The target is a sensor histidine kinase from Actinomycetes.

Target sequence: MRAAGLDPTLRVEGTVRPLSPGVELSAYRIVQEALSNVLRHAPGAETGVVLTYTRDALHLRVVNAPAVLPAGPSPGSGHGLTDMRERAAMLGGDLATGPAPDGGYEVTATLPDAPSSTPAPPVPPVPSAPPASGKEPRS

Starting minibinder: SKKKKKKRIKKLFEELLKLVRNADGDDPESKKKIIKKIKEIMKEIKKLEEDPAEAKFYVSMLESIKNQVKKKPKFNVASILVLIRFLMALFLN

This is the structural model for those sequences.
């Protein structure tokens, strides 16, 4: 049985699709910051990471069980949480943190990335691509 | 040095990505090669990391990927590639 209600250590949900480079980078950085906090403040804790692909977003979940080993004295609050929130916000997403139901800690983030759904561009007169071939040597 | 050992592990991750990219998710020989490579990476991470909690963390994530390859009749190649790339990025910076 998984301790503290954690899911498997690392998994994907949903249908994998390409993400914009900004979303990919932010996802890695948010998870890195969350995991760095686990290693620093809850060493030895079981930790799960879930990447959930939806039609219009990537959702991240990092959950750790309560610490197994005592952490050393922690100098007040770090800036990692603020950095993670700013990364999500820059993409129009959000990040939430807080205690997990079993006494551990949880970070969740939503990073918008809708790969389709833009209506077809209007036909001229304004910013249309040239009618031929679509690739102009000049532009 | 630690940089040289991480470079070796990076190469093993790149080899793992090639094995998965070229695999059929239900081919037993492809699965066997992938599982062997994952175990090799786990062994090298245990040798590199002096901090048991950090080593345990990365090894547990690799174990999770290995189990997804091993236990499914046909694993999803795209999902496994994402997980490997993600873990590689986490481990290497």
């Amino acid at each position: 049985m998984r301790a503290a209600g954690l899911d498997p250590t690392l998994r994907v949900e949903g249908t994998v699709r390409p993400l914009s480079p900004g979303v990919e980078l932010s996802a890695y950085r948010i998870v890195q910051e969350a995991l760095s906090n686990v290693l620093r403040h809850a060493p030895g804790a079981e930790t799960g990471v879930v990447l959930t692909y939806t039609r219009d977003a990537l959702h991240l979940r990092v959950v750790n069980a309560p610490a197994v080993l005592p952490a050393g004295p922690s100098p007040g609050s770090g800036h990692g949480l603020t950095d993670m929130r700013e990364r999500a916000a820059m993409l129009g997403g959000d990040l939430a943190t807080g205690p997990a139901p079993d006494g551990g800690y949880e970070v969740t983030a939503t990073l918008p990335d809708a790969p389709s759904s833009t209506p077809a561009p209007p036909v001229p007169p304004v910013p249309s691509a040239p009618p031929a071939s679509g690739k102009e040597p000049r532009s | 040095s630690k940089k040289k050992k991480k470079k070796r592990i990076k190469k093993l991750f790149e080899e793992l990505l090639k094995l998965v990219r070229n695999a059929d998710g239900d081919d037993p020989e492809s699965k066997k090669k992938i599982i062997k490579k994952i175990k090799e990476i786990m062994k090298e991470i245990k040798k590199l990391e002096e901090d048991p909690a950090e080593a345990k963390f990365y090894v547990s994530m690799l174990e999770s990927i290995k189990n997804q390859v091993k236990k499914k009749p046909k694993f999803n190649v795209a999902s496994i590639l994402v997980l490997i790339r993600f873990l590689m990025a986490l481990f290497l910076n």

All structures here are computed models of target and binder, and the binding outcomes are predictions drawn from them, not measurements.

The first variant makes three mutations in the binder: E54D, A78V and L83N. E54 grazes the target's L39, A78 rests on its V16, and L83 covers its L10, R11 and V12. With these mutations, the binder is predicted to bind far less avidly than the starting design, and it finds no reliable placement. Putting polar asparagine against a greasy stretch of strand is a plausible cause, though the three effects can't be separated.

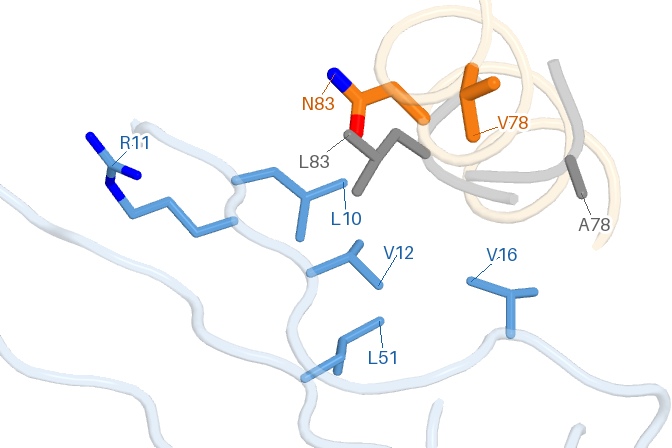
L83N and A78V near target L10, R11, V12 and V16, with old side chains in gray, new ones in orange and target residues in blue. Here and below, any dashes link polar atoms that lie close in one sampled model; the discussion ignores those that don't recur across predictions.

Next is L90F, in the binder's fourth helix, where leucine touches the target's helical V31, Q32 and L35. This variant is predicted to bind more strongly and becomes the best design so far. F90 lies against target Q32, L35, S36 and L39, while binder M61 loses touch with target T9. The larger ring probably helps by reaching farther along the helix.

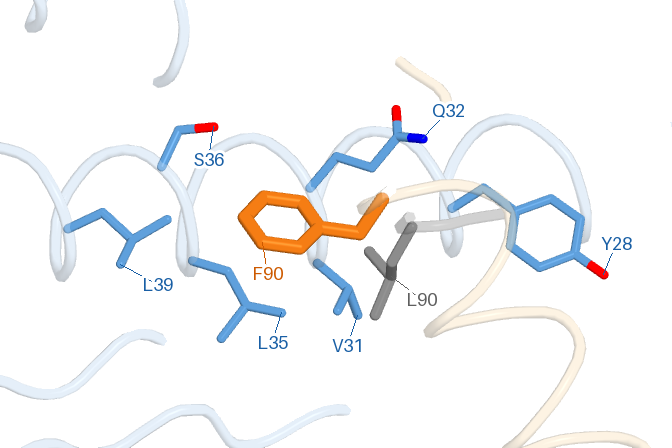
L90F beside target V31, Q32, L35, S36 and L39.

On that new background, V82A trims a valine that sits against target V12 and V16. Once it is introduced, the modeled interaction weakens sharply. A82 keeps only target V16, and the binder shifts, pulling its F57 off target L39 and T47 and its A78 off target V16. In this arrangement, valine's bulk seems to help hold the binder in position.

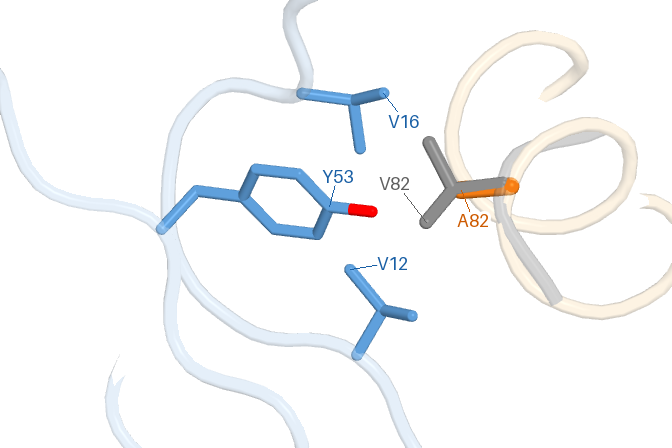
V82A near target V12, V16 and Y53, with the old binder laid onto the new pose.

Another variant combines F57L, R85I and N93S. F57 contacts target L35, L39 and T47, R85 skims target E24 and Y28, and N93 hydrogen-bonds to target Q32. The predicted effect is strongly detrimental. The binder docks differently, with L57 on target P21 and L25, I85 on target L10, and S93 faintly touching target V16 through P18. Together, the mutations apparently remove support for the earlier placement.

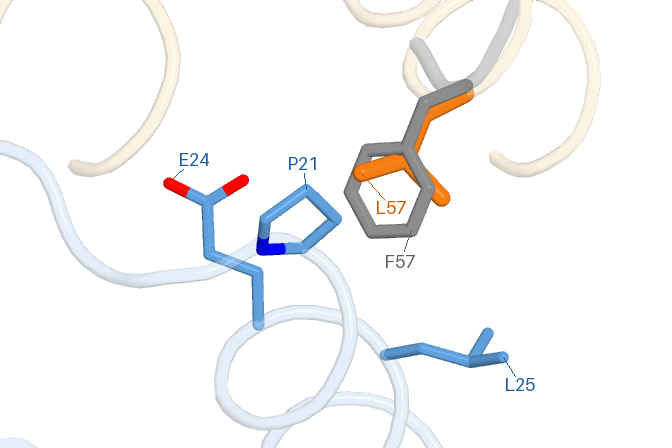
F57L near target P21, E24 and L25, with the old binder laid onto the new pose.

F90N puts a small amide in place of the ring that spans target Q32, L35, S36 and L39. With it, the binder is expected to bind far less avidly than the best design so far. N90 reaches only target Q32, and binder N93 loses its hydrogen bond to that residue. Asparagine is likely too short and polar to cover the helix's leucines.

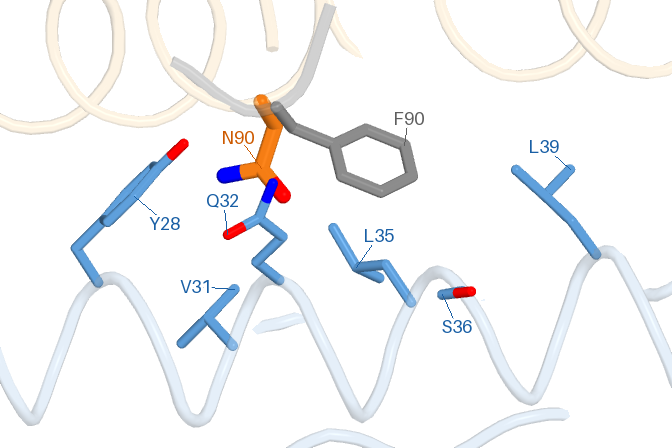
F90N beside target Q32, L35, S36 and L39.

M61Y, V82W and F90Y enlarge three side chains. M61 touches target L10 and T47, V82 meets target V12 and V16, and F90 lies along the target helix. This variant is predicted to bind much more weakly, and the model can't settle on where it sits. The added bulk may crowd the interface, but no one mutation can be blamed.

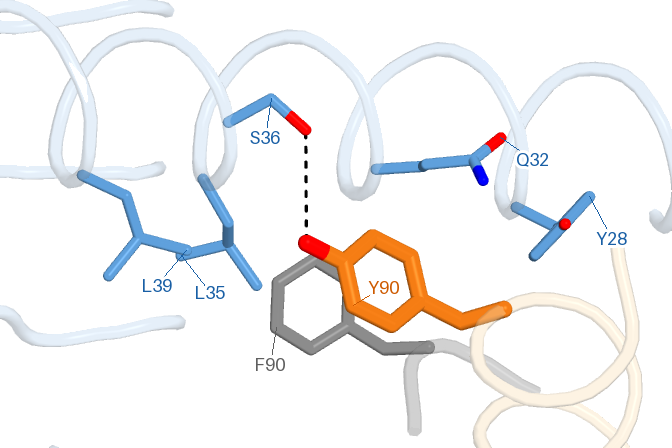
F90Y beside target Y28, Q32, L35, S36 and L39.

Now come Q68N, L83Y and F90M. Q68 touches target P8 and hydrogen-bonds to the backbone of target L10, L83 covers target L10 through V12, and F90 contacts the helix from target Q32 to L39. Once these are introduced, the predicted interaction weakens greatly. No dependable arrangement emerges, so contacts can't explain the loss, though a shorter amide at 68 might struggle to reach the backbone.

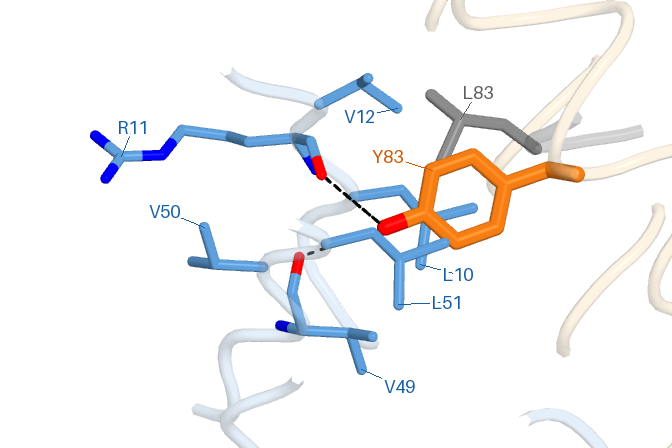
L83Y near target L10, R11, V12, V49 and L51.

L83Y appears again, this time with S64A and A89M. L83 sits on the same strand, S64 hydrogen-bonds to the backbone of target L10, and A89 just reaches target Q32. The computed effect is highly detrimental. Y83 adds contacts with target V49 and L51 and hydrogen-bonds to the backbones of target R11 and V49. A64 touches target P8 and L10, and M89 meets target E24 and L25. But serine's hydroxyl is gone, and the binder shifts, losing contacts at its F57 and A78. Those losses may outweigh the gains.

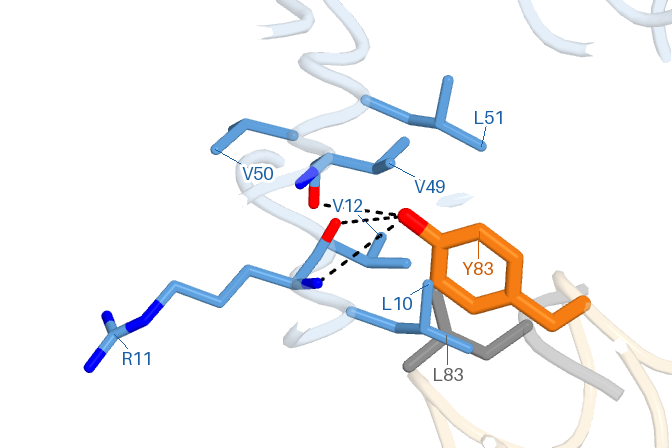
L83Y among target L10, R11, V12, V49, V50 and L51.

The next variant joins F57L with R85F and N93L. F57 rests on target L35, L39 and T47, R85 brushes target E24 and Y28, and N93 hydrogen-bonds to target Q32. With these mutations, the binder is predicted to bind much less avidly. L57 keeps both target leucines but loses T47, F85 only grazes target Y28, and L93 has no lasting partner. The new hydrophobic groups seem to offer little in return for the lost hydrogen bond and packing.

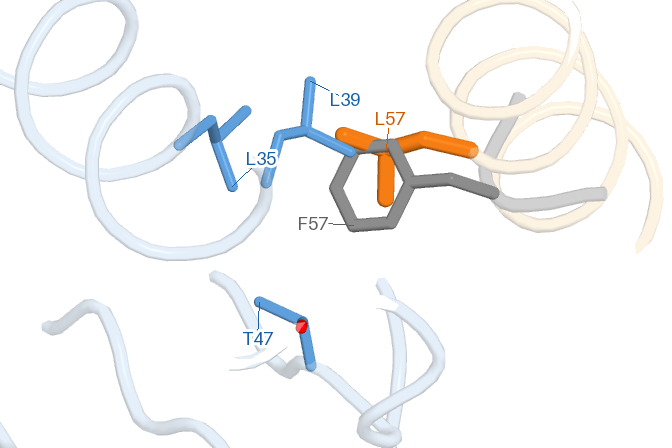
F57L beside target L35, L39 and T47.

M61Q, A78M and A89S alter a methionine on target L10 and T47, an alanine on target V16, and an alanine at the fringe of target Q32. This variant is predicted to bind far more weakly than the best design so far. Its placement is uncertain, so a polar group beside target L10 or crowding at target V16 are only possible explanations.

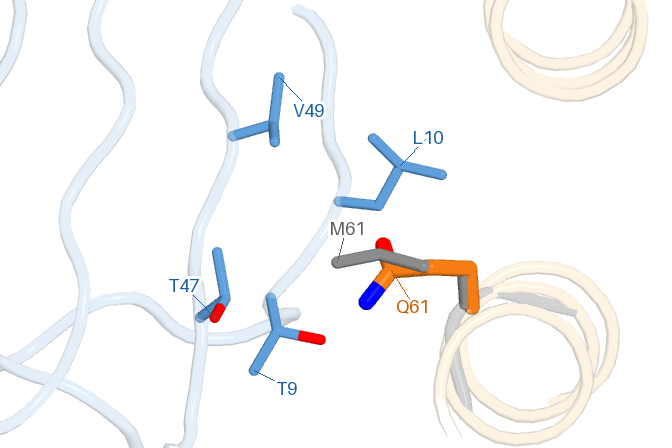
M61Q near target T9, L10, T47 and V49, with the variant laid onto the earlier design's pose.

S79A, L83S and F86R all fall in the fourth helix. S79 touches target V12, L83 covers target L10 through V12, and F86 nestles among target A27, Y28, V31 and L51. Once they are introduced, the modeled interaction weakens severely, with no well-defined complex. Burying arginine's charge in that hydrophobic pocket would probably be costly, although the other mutations may contribute.

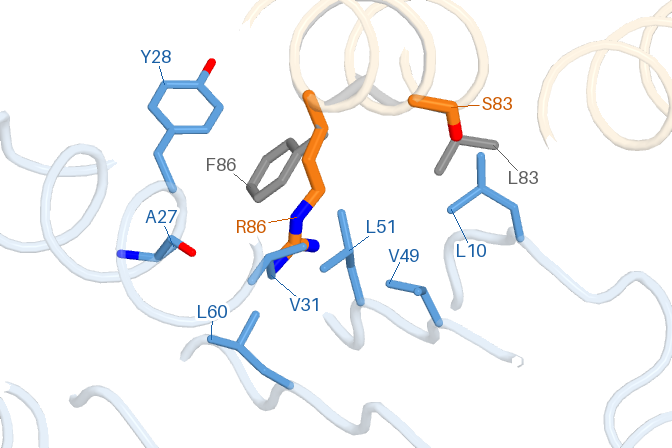
F86R and L83S near target L10, A27, Y28, V31 and L51, with the variant laid onto the earlier design's pose.

L83W changes only the leucine over target L10, R11 and V12. The predicted effect is detrimental. Tryptophan keeps those contacts and adds target V49 and L51, but the binder moves: its F90 leaves target L35, and its N93 stops hydrogen-bonding to target Q32. The large ring seems to fit only by disturbing other parts of the interface.

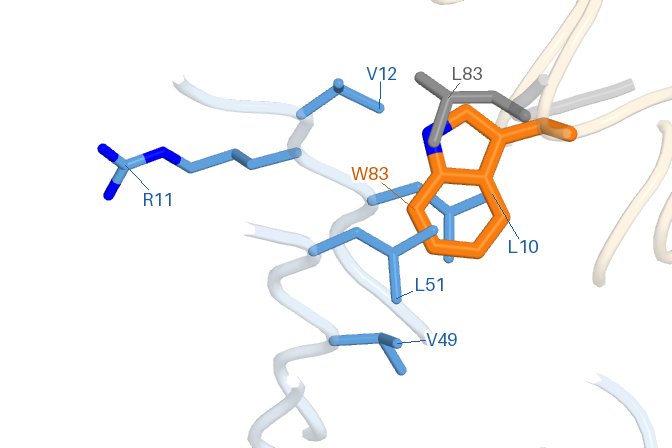
L83W among target L10, R11, V12, V49 and L51.

F57I swaps the third-helix ring on target L35, L39 and T47 for a branched side chain. With it, the binder is expected to bind far less avidly. I57 retains only target L39. The binder shifts and gains a hydrogen bond from its S60 to the backbone of target L6, but its L83, F90 and N93 each lose an interaction. With the rest of the design unchanged, isoleucine apparently can't replace the ring's reach.

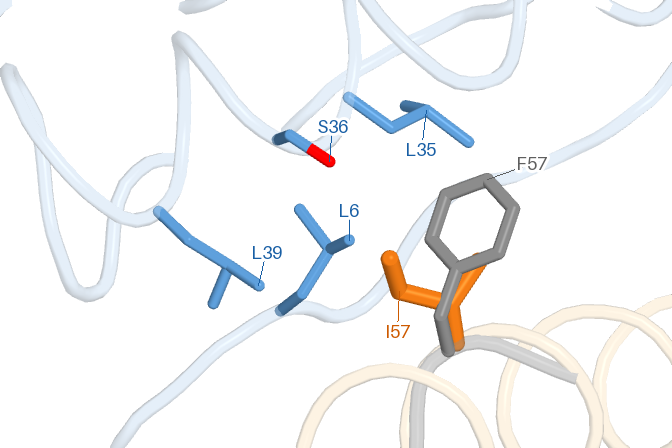
F57I near target L6, L35, S36 and L39, with the old binder laid onto the new pose.

S79Q lengthens a polar side chain that sits against target V12. This variant is predicted to bind more strongly, so S79Q joins L90F in the best design so far. Q79 keeps the contact and adds a hydrogen bond to the backbone of target G14. Glutamine's length likely lets it reach a loop that serine couldn't.

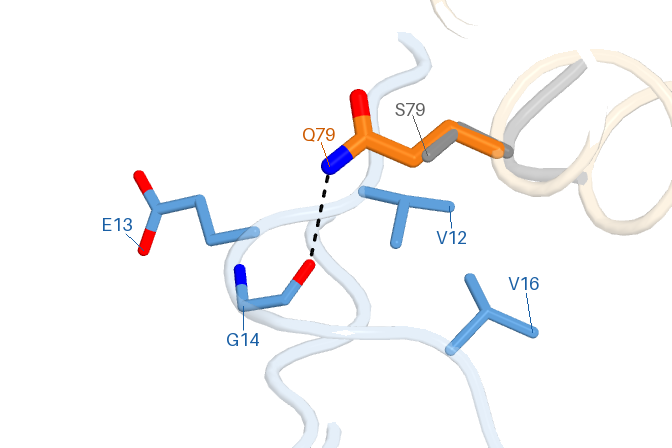
S79Q beside target V12, E13, G14 and V16.

F57I is now combined with L83A and A89G. F57 contacts target L35, L39 and T47, L83 covers target L10 through V12, and A89 skims target Y28 and Q32. Once they are introduced, the predicted interaction strengthens, and all three carry forward. The binder shifts, placing I57 on target P8, while A83 lightly touches target L10 and V12 and G89 grazes target Y28. Binder K56 gains a salt bridge and S60 a hydrogen bond, both to target D7, though binder I65 and A78 lose contacts. Since F57I fared poorly alone, the smaller side chains may together allow a placement that suits it.

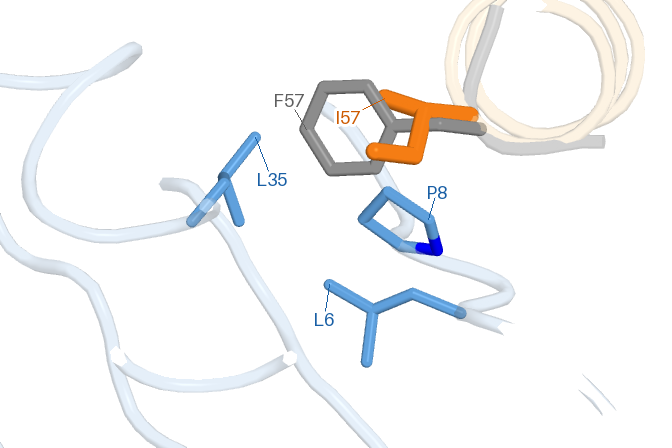
F57I near target L6, P8 and L35, with the old binder laid onto the new pose.

Next are L12E, K46L and V82A. Binder L12 and K46, in the first and second helices, have no consistent target contact, while V82 touches target V12, V16 and Y53. The predicted effect is favorable, making this the best design so far. E12 and L46 stay off the interface, and A82 keeps all three partners. Binder A78 regains target V16, while binder M61 loses a backbone hydrogen bond to target P8. The shifted binder may accommodate alanine better than the earlier one did, but the distant mutations could also account for the gain.

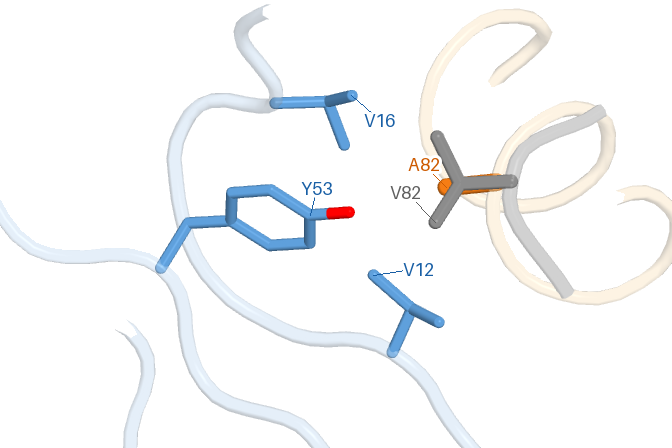
V82A beside target V12, V16 and Y53.

Q68D replaces the glutamine that hydrogen-bonds to the backbone of target L10. With it, the binder is predicted to bind less avidly. D68 makes only glancing contact with target L10 and R11. Aspartate is shorter and lacks the amide's hydrogen-bond donor, which probably explains the lost bond.

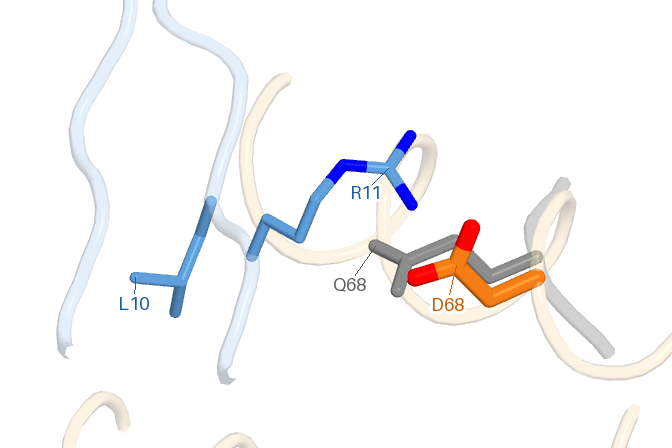
Q68D beside target L10 and R11.

P28E changes a proline in the binder's second helix that has no stable contact with the target. This variant is predicted to bind about as strongly as the best design so far, and the mutation isn't kept. E28 also stays clear of the target, the likely reason it matters so little.

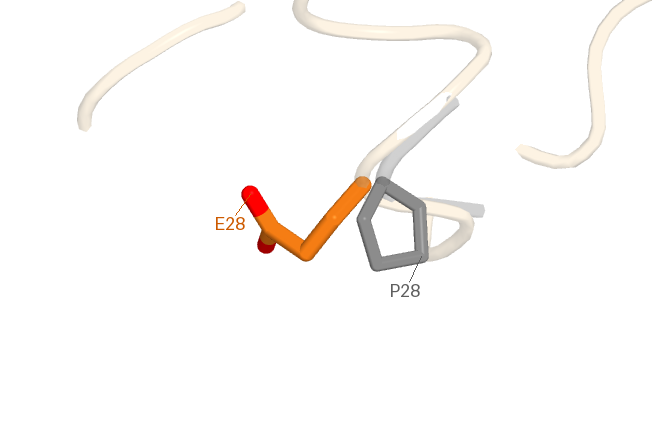
P28E, with no target residue close enough to draw.

The best design overall carries L12E, K46L, F57I, S79Q, V82A, L83A, A89G and L90F. It is predicted to bind far better than the start, with a confidently modeled interface.

Final sequence: SKKKKKKRIKKEFEELLKLVRNADGDDPESKKKIIKKIKEIMKEILKLEEDPAEAKIYVSMLESIKNQVKKKPKFNVAQILAAIRFLMGFFLN

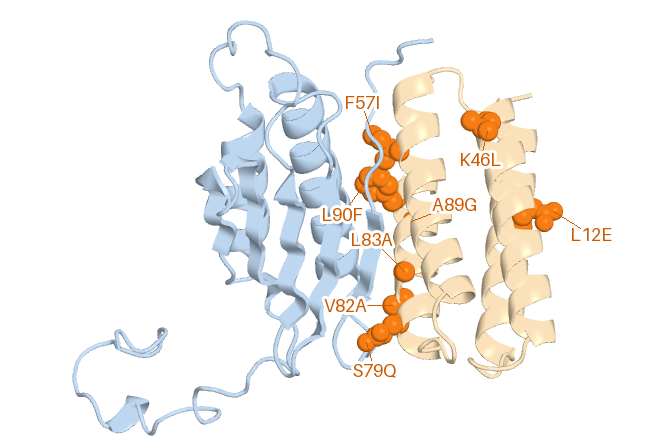
The final complex, with the target in pale blue, the binder in pale orange and side chains that differ from the start as orange spheres.

For this target, the predictions favor aromatic rings on the binder's fourth helix: F86 among target L10, A27, Y28, V31 and L51, and F90 against target Y28, V31 and Q32. They also favor neutral polar side chains that reach the target's backbone, with binder S64 and Q68 bonding to L10 and binder Q79 to G14. In the final placement, the binder's K56 and S60 engage target D7, its hydrophobic I57 and M61 cover target P8, and its small A78, A82 and A83 fit against target L10, V12 and V16.

The predictions disfavor asparagine at binder position 90, aspartate at 68 and large aromatics at 83, even when those rings add contacts. Charge at 86 also looks risky, though it appears only alongside other mutations. Side-chain size at 57 and 82 is best judged in context: F57I and V82A each sharply weaken predicted binding alone in an earlier design, yet both belong to the best one.